# Design review: a nanobody against the RimO N-terminal domain

## The starting design and how it sits

The starting design is a 122-residue nanobody directed at the N-terminal MTTase domain of RimO, the ribosomal protein uS12 methylthiotransferase of Chlamydia pneumoniae. Every structure and every shift in binding described here is computed, not measured.

Target sequence: NKIHFISLGCSRNLVDSEVMLGILLKAGYESTNEIEDADYLILNTCAFLKSARDEAKDYLDHLIDVKKENAKIIVTGCMTSNHKDELKPWMSHIHYLLGSGDVENILSAIESRES

Starting design: QVQLVETGGGLVQPGGSLRLSCTASGYTERPVRDNWVRQAPGKGLEWLSGIYKGAGSKYYVDSVKGRFTISRDNAKNTLYLQMNSLQPDDTAVYFCARRAIPRSTGRLVDYWGQGTQVTVSS

Numbering runs sequentially along each chain and follows no antibody scheme.

The nanobody sits on an acidic, mostly helical surface. Target Asp58 lies at its centre, forming salt bridges with binder Arg33 and Arg99 and a hydrogen bond with binder Tyr52. In CDR1, Arg30 pairs with target Glu36, and Val32 rests against target Asp58 and His62. In CDR2, the backbone of residues 53 to 55 hydrogen-bonds to target Asp61, while Lys53 pairs with target Asp65. CDR3 covers target Tyr59 with Ile101 and Leu108, and its Arg103 reaches target Glu34 and Glu36.

Each round alters the current lead, which is initially this design.

## The loops around target Asp58, Asp61 and His62

Round 1 combines G54I in CDR2 with R99G in CDR3, and the result is far less likely to bind, by the model. In the current lead, the Gly54 backbone bonds to target Asp61 and Arg99 pairs with target Asp58. The variant has no reliable pose. Glycine cannot replace that salt bridge, a plausible cost, though the two changes are not separated.

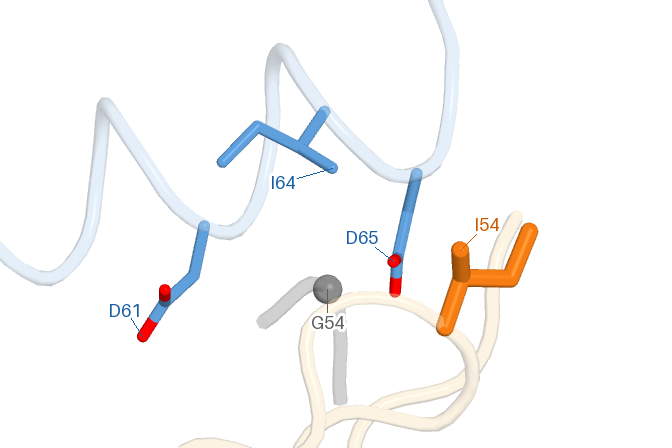
G54I beside target Asp61, Ile64 and Asp65, with the old side chain in gray, the new one in orange and target residues in blue. Dashes in these pictures mark polar contacts in a single prediction; the text goes by what most predictions agree on, which may be fewer bonds.

Round 2 tries R30Y and I101N, which together are far inferior by the score. Arg30 normally pairs with target Glu36, while Ile101 lies against the rings of target Tyr59 and His62. The model cannot place the variant with confidence. A polar asparagine may be a poor substitute for hydrocarbon against those rings.

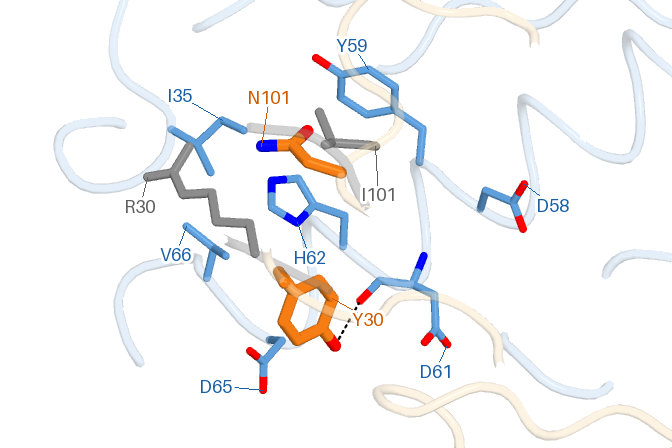
R30Y and I101N among target residues including Tyr59, His62 and Val66.

With Y52Q and I101M, round 3 is much less likely to bind, by the model. Binder Tyr52 spans target Lys57, Asp58, Asp61 and Trp90. Glutamine can hydrogen-bond but lacks that broad face, and methionine is more flexible than the isoleucine it replaces. With no dependable pose, either could be responsible.

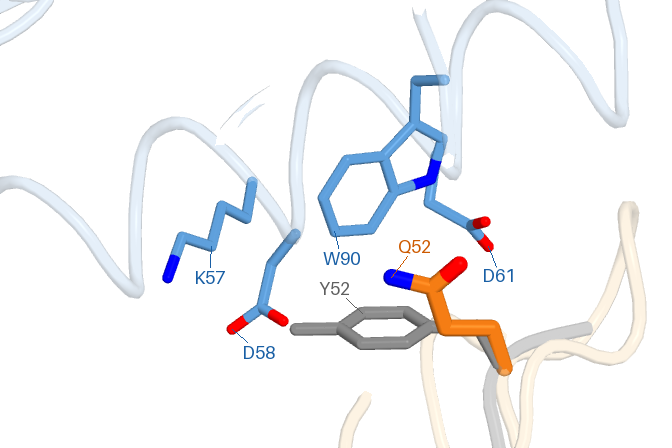
Y52Q laid onto the current lead's pose, near target Lys57, Asp58, Asp61 and Trp90.

Round 4 introduces R33E and K53R, and the score rates it far inferior. No trustworthy pose emerges. K53R preserves the positive charge facing target Asp65, whereas R33E turns a partner of target Asp58 into another acid. Charge repulsion is therefore the likelier explanation.

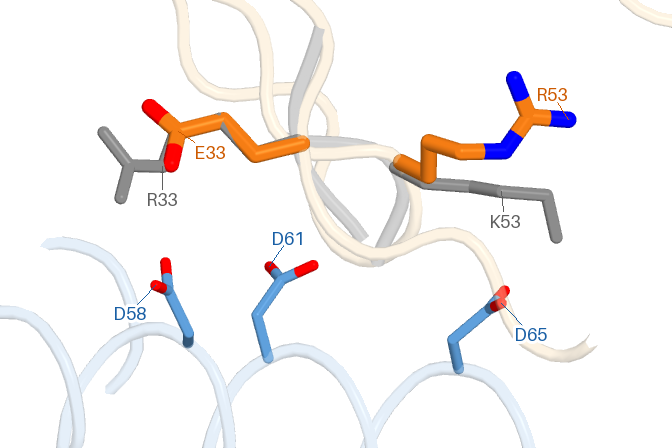
K53R and R33E overlaid on the current lead's pose, with target Asp58, Asp61 and Asp65.

In round 5, Y52N and I101L make binding far less likely, by the model, and leave the placement uncertain. As in round 3, the central aromatic ring disappears while the side chain against target Tyr59 and His62 changes shape. Leucine is the milder swap, so suspicion falls on the lost ring, without proof.

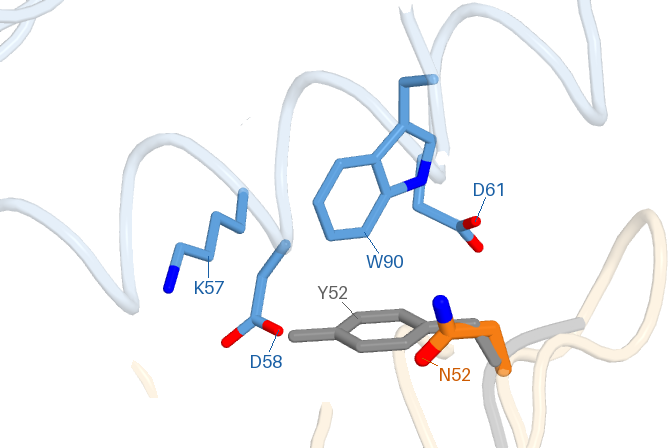
Y52N superimposed on the current lead's pose, beside target Lys57, Asp58, Asp61 and Trp90.

Round 6, G54Y with I101F, is inferior by the score. Tyr54 keeps the backbone bond to target Asp61 and adds contact with target Ile64, Asp65 and His93, while Phe101 retains the isoleucine's partners. Elsewhere, however, binder Arg30 and Arg33 lose their salt bridges and Val32 leaves target His62. The added bulk may nudge CDR1 out of position.

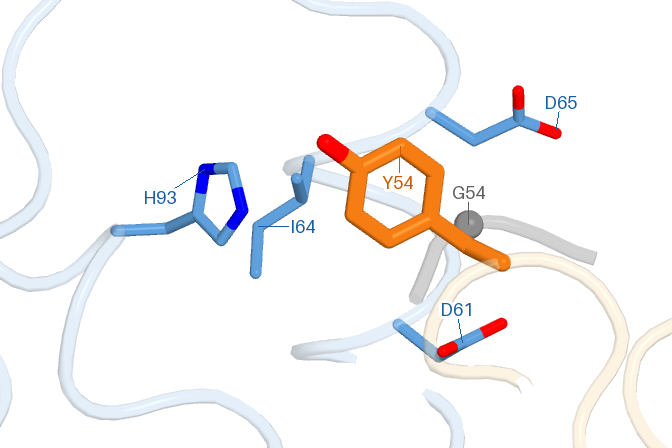
G54Y with target Asp61, Ile64, Asp65 and His93.

Round 7 pairs V32R with R99N, and the model finds it far less likely to bind. It yields no credible pose. Arginine may be too long for the place where Val32 meets target Asp58 and His62, and neutral asparagine cannot maintain the salt bridge from position 99.

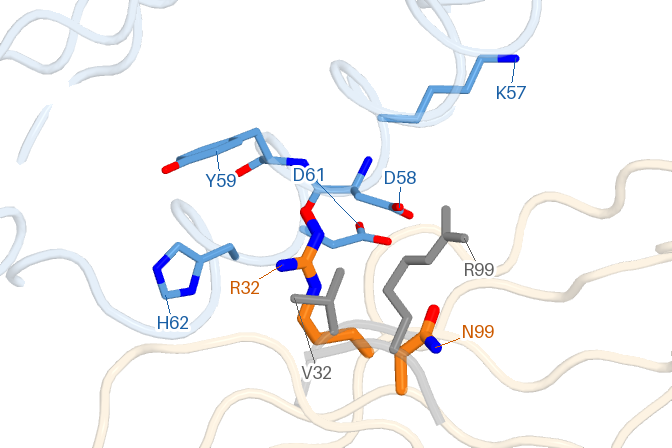
V32R and R99N near target residues including Asp58, Tyr59 and His62.

## The flank at target Glu36 and the adjoining centre

Round 8 makes the changes R30Y and R33K, and is superior by the score. Tyr30 exchanges the salt bridge to target Glu36 for a hydrogen bond, stays against target His62 and gains target Val66. Lys33 only grazes target Asp58, where arginine formed a salt bridge. The wider nonpolar contact of Tyr30 plausibly outweighs that loss, which would also point to I101N as the trouble in round 2. Both changes enter the current lead.

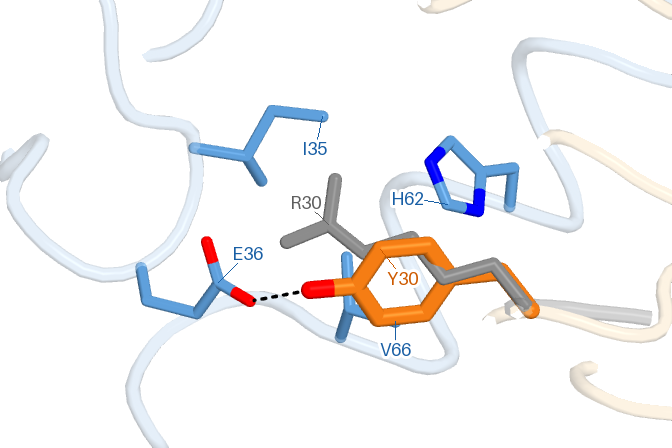
R30Y beside target Ile35, Glu36, His62 and Val66.

R103T and S104E, the CDR3 changes of round 9, leave the design far less likely to bind, by the model. The salt bridges from Arg103 to target Glu34 and Glu36 vanish, neither new residue holds a lasting contact, and the nanobody adopts a different pose. Ser104 has no stable contact to lose, but removing a positive charge and adding a negative one probably suits this acidic surface badly.

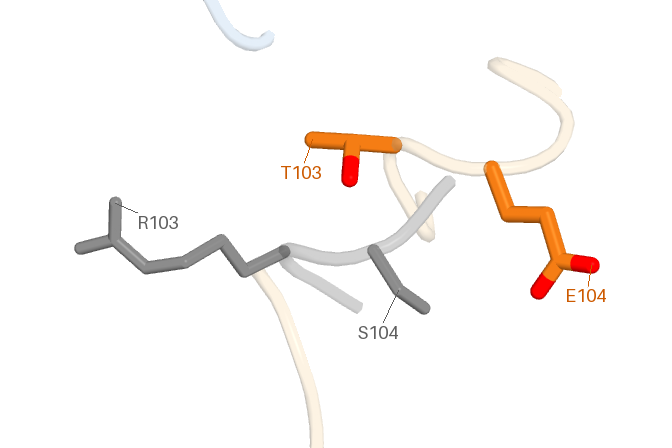
R103T and S104E with the old binder laid onto the new pose, where no target residue is near enough to draw.

Round 10 tests Y30L and G54D and comes out far inferior by the score, with no settled pose. Leucine cannot make the hydrogen bond from Tyr30 to target Glu36. Aspartate at binder position 54 would also sit near target Asp61 and Asp65, where repulsion is expected.

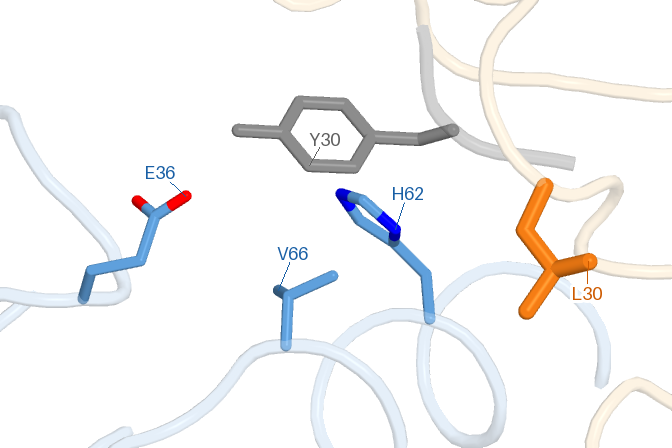
Y30L placed on the current lead's pose, with target Glu36, His62 and Val66.

For round 11, Y52F and R103Y, the model again makes binding far less likely. Phenylalanine keeps the ring but drops the hydroxyl that bonds to target Asp58, and Tyr103 lacks the charge that engages the target glutamates. The pose is unreliable, so the worth of the hydroxyl alone remains unknown.

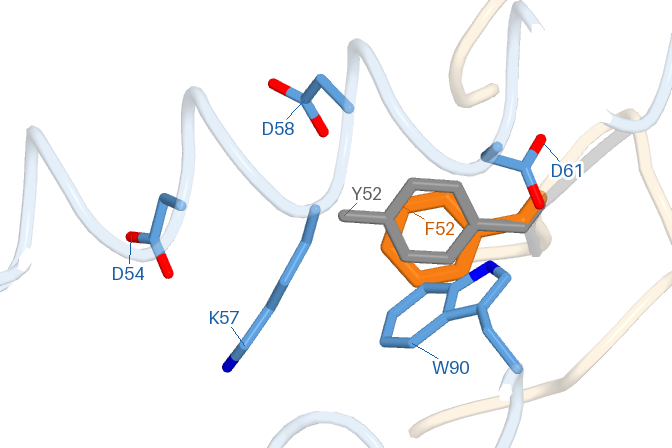
Y52F laid onto the current lead's pose, among target Asp54, Lys57, Asp58, Asp61 and Trp90.

Round 12 applies Y30R and K53G and is far inferior by the score. The model finds no convincing placement. Arg30 is compatible with the starting pose, which suggests that much of the cost lies with K53G: it removes the salt bridge to target Asp65 and may loosen the turn that holds target Asp61.

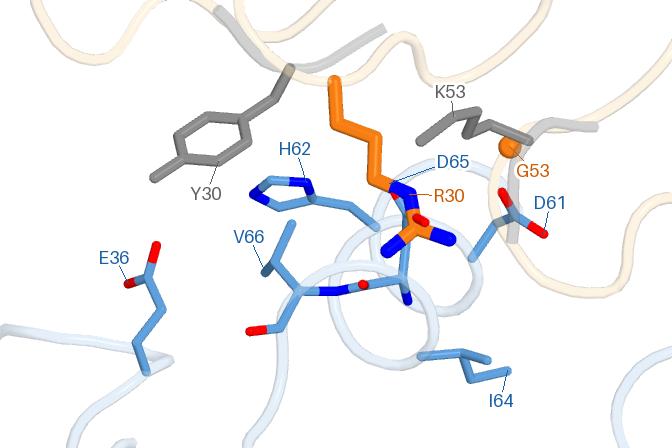
Y30R and K53G overlaid on the current lead's pose, near target residues including Glu36, His62 and Asp65.

## CDR2 against target Pro89, Trp90 and Ile64

Round 13 brings S57T and Y59L to the binder's CDR2, giving a design more likely to bind, by the model. Ser57 only brushes target Pro89, whereas Thr57 settles against both Pro89 and Trp90, perhaps through its extra methyl group. Leu59 gives up the faint contact that binder Tyr59 has with that pair. Nearby, Lys53 gains packing against target Asp65 and Ala55 loses target Trp90. Both changes carry forward, with neither tested alone.

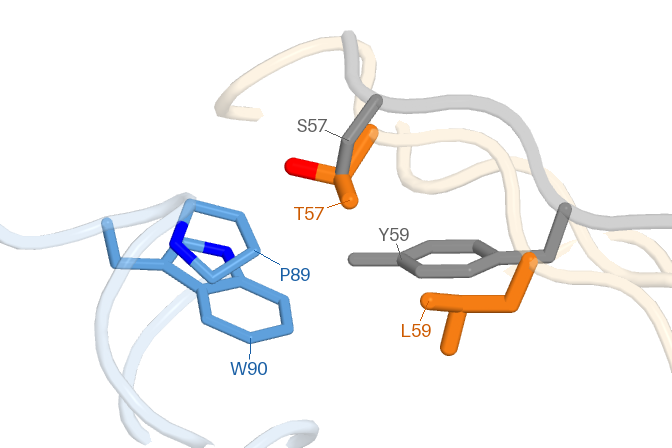
Binder changes S57T and Y59L beside target Pro89 and Trp90.

In round 14, G54V and the reversion L59Y are superior by the score and become part of the current lead. Val54 keeps the backbone bond to target Asp61 and adds side-chain contact with target Asp61, Ile64 and Asp65. Binder Tyr59 regains its light touch, and target Trp90 now meets Ala55 instead of Thr57. Valine seems to fill space that glycine leaves empty, although the reversion may contribute. Its resemblance to isoleucine also makes R99G the stronger suspect in round 1.

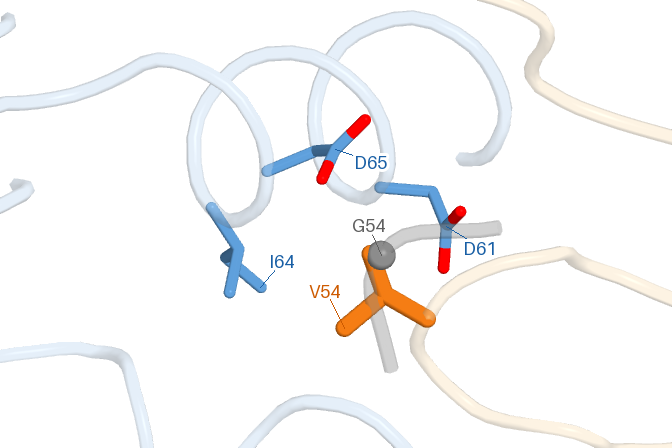
G54V with target Asp61, Ile64 and Asp65.

## Aromatic side chains near target His62 and Asp58

Round 15, with Y30W and T57S, is about level by the score, so the current lead stays. Trp30 still lies against target His62 and Val66 but lacks the hydrogen bond to Glu36, and Ser57 touches target Pro89 as threonine does. Unless the changes offset each other, aromatic packing appears to matter more than that hydrogen bond, and the methyl at position 57 adds little here.

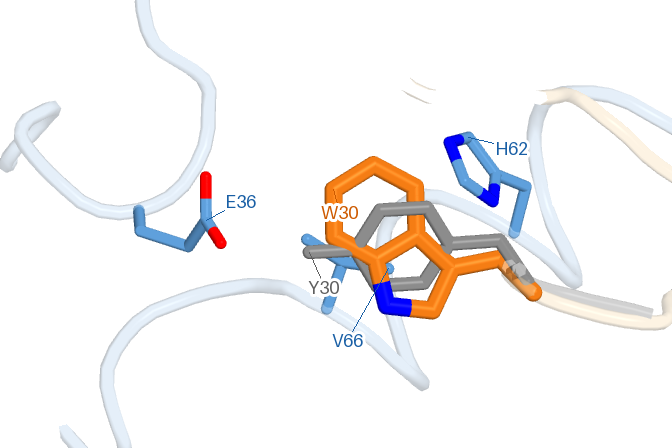
Y30W beside target Glu36, His62 and Val66.

Round 16 combines Y59I and R99F in the binder and is far less likely to bind, by the model. Phe99 merely skims target Asp58, Ile59 loses the tyrosine's slight contacts, and binder Leu108 comes away from target Tyr59. Binder Lys33 picks up a salt bridge to Asp58, without rescuing the design. Replacing a cation with a nonpolar ring beside that acid is probably the main cost.

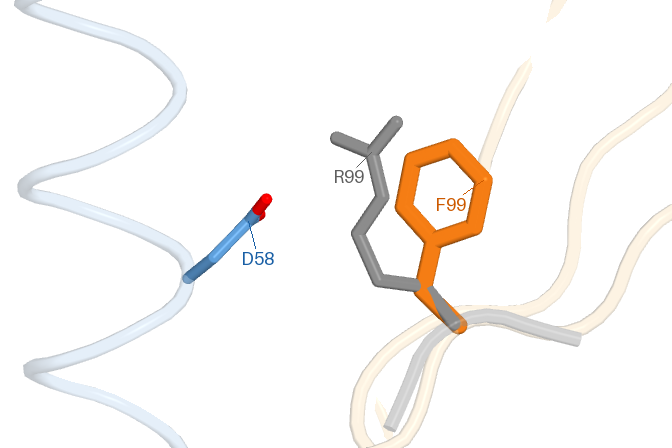
R99F next to target Asp58.

## The whole interface

The best design overall comes from round 14. It carries R30Y, R33K, G54V and S57T, is far superior to the start by the score, and has a confidently predicted interface.

Final design: QVQLVETGGGLVQPGGSLRLSCTASGYTEYPVKDNWVRQAPGKGLEWLSGIYKVAGTKYYVDSVKGRFTISRDNAKNTLYLQMNSLQPDDTAVYFCARRAIPRSTGRLVDYWGQGTQVTVSS

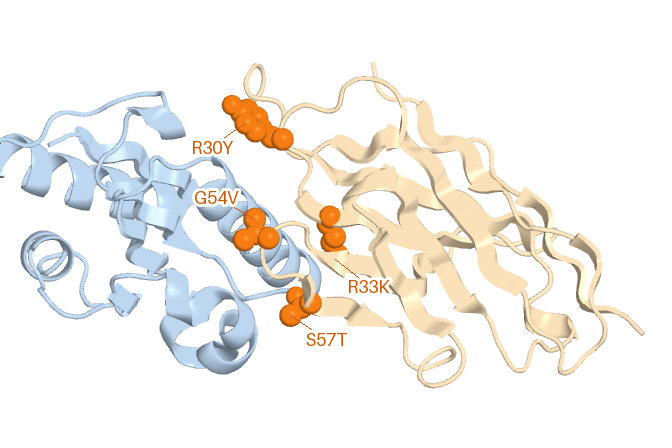
The final complex, with the target in pale blue, the binder in pale orange and side chains that differ from the start as orange spheres.

The predictions favor a binder that meets this target's acids with positive charge: Arg99 at target Asp58, Lys53 at target Asp65 and Arg103 at target Glu34. Every variant that removes one of these charges fares far worse, though always alongside a second change. Position 33 accepts lysine.

They also favor close packing around those charges. Binder Tyr52 covers the centre, an aromatic residue at position 30 lies against target His62 and Val66, and compact Val32 meets target Asp58 and His62. Ile101 and Leu108 pack against target Tyr59, which also bonds to the Gly106 backbone. Valine suits position 54, reaching target Ile64 while its backbone and that of Ala55 hold target Asp61. Threonine or serine serves at position 57.

The predictions argue against acidic residues at binder positions 33, 54 and 104, polar replacements for Tyr52 or Ile101, arginine at 32, and large rings at 54 and 101 together. Because the changes come in pairs, each of these position-specific preferences remains an inference.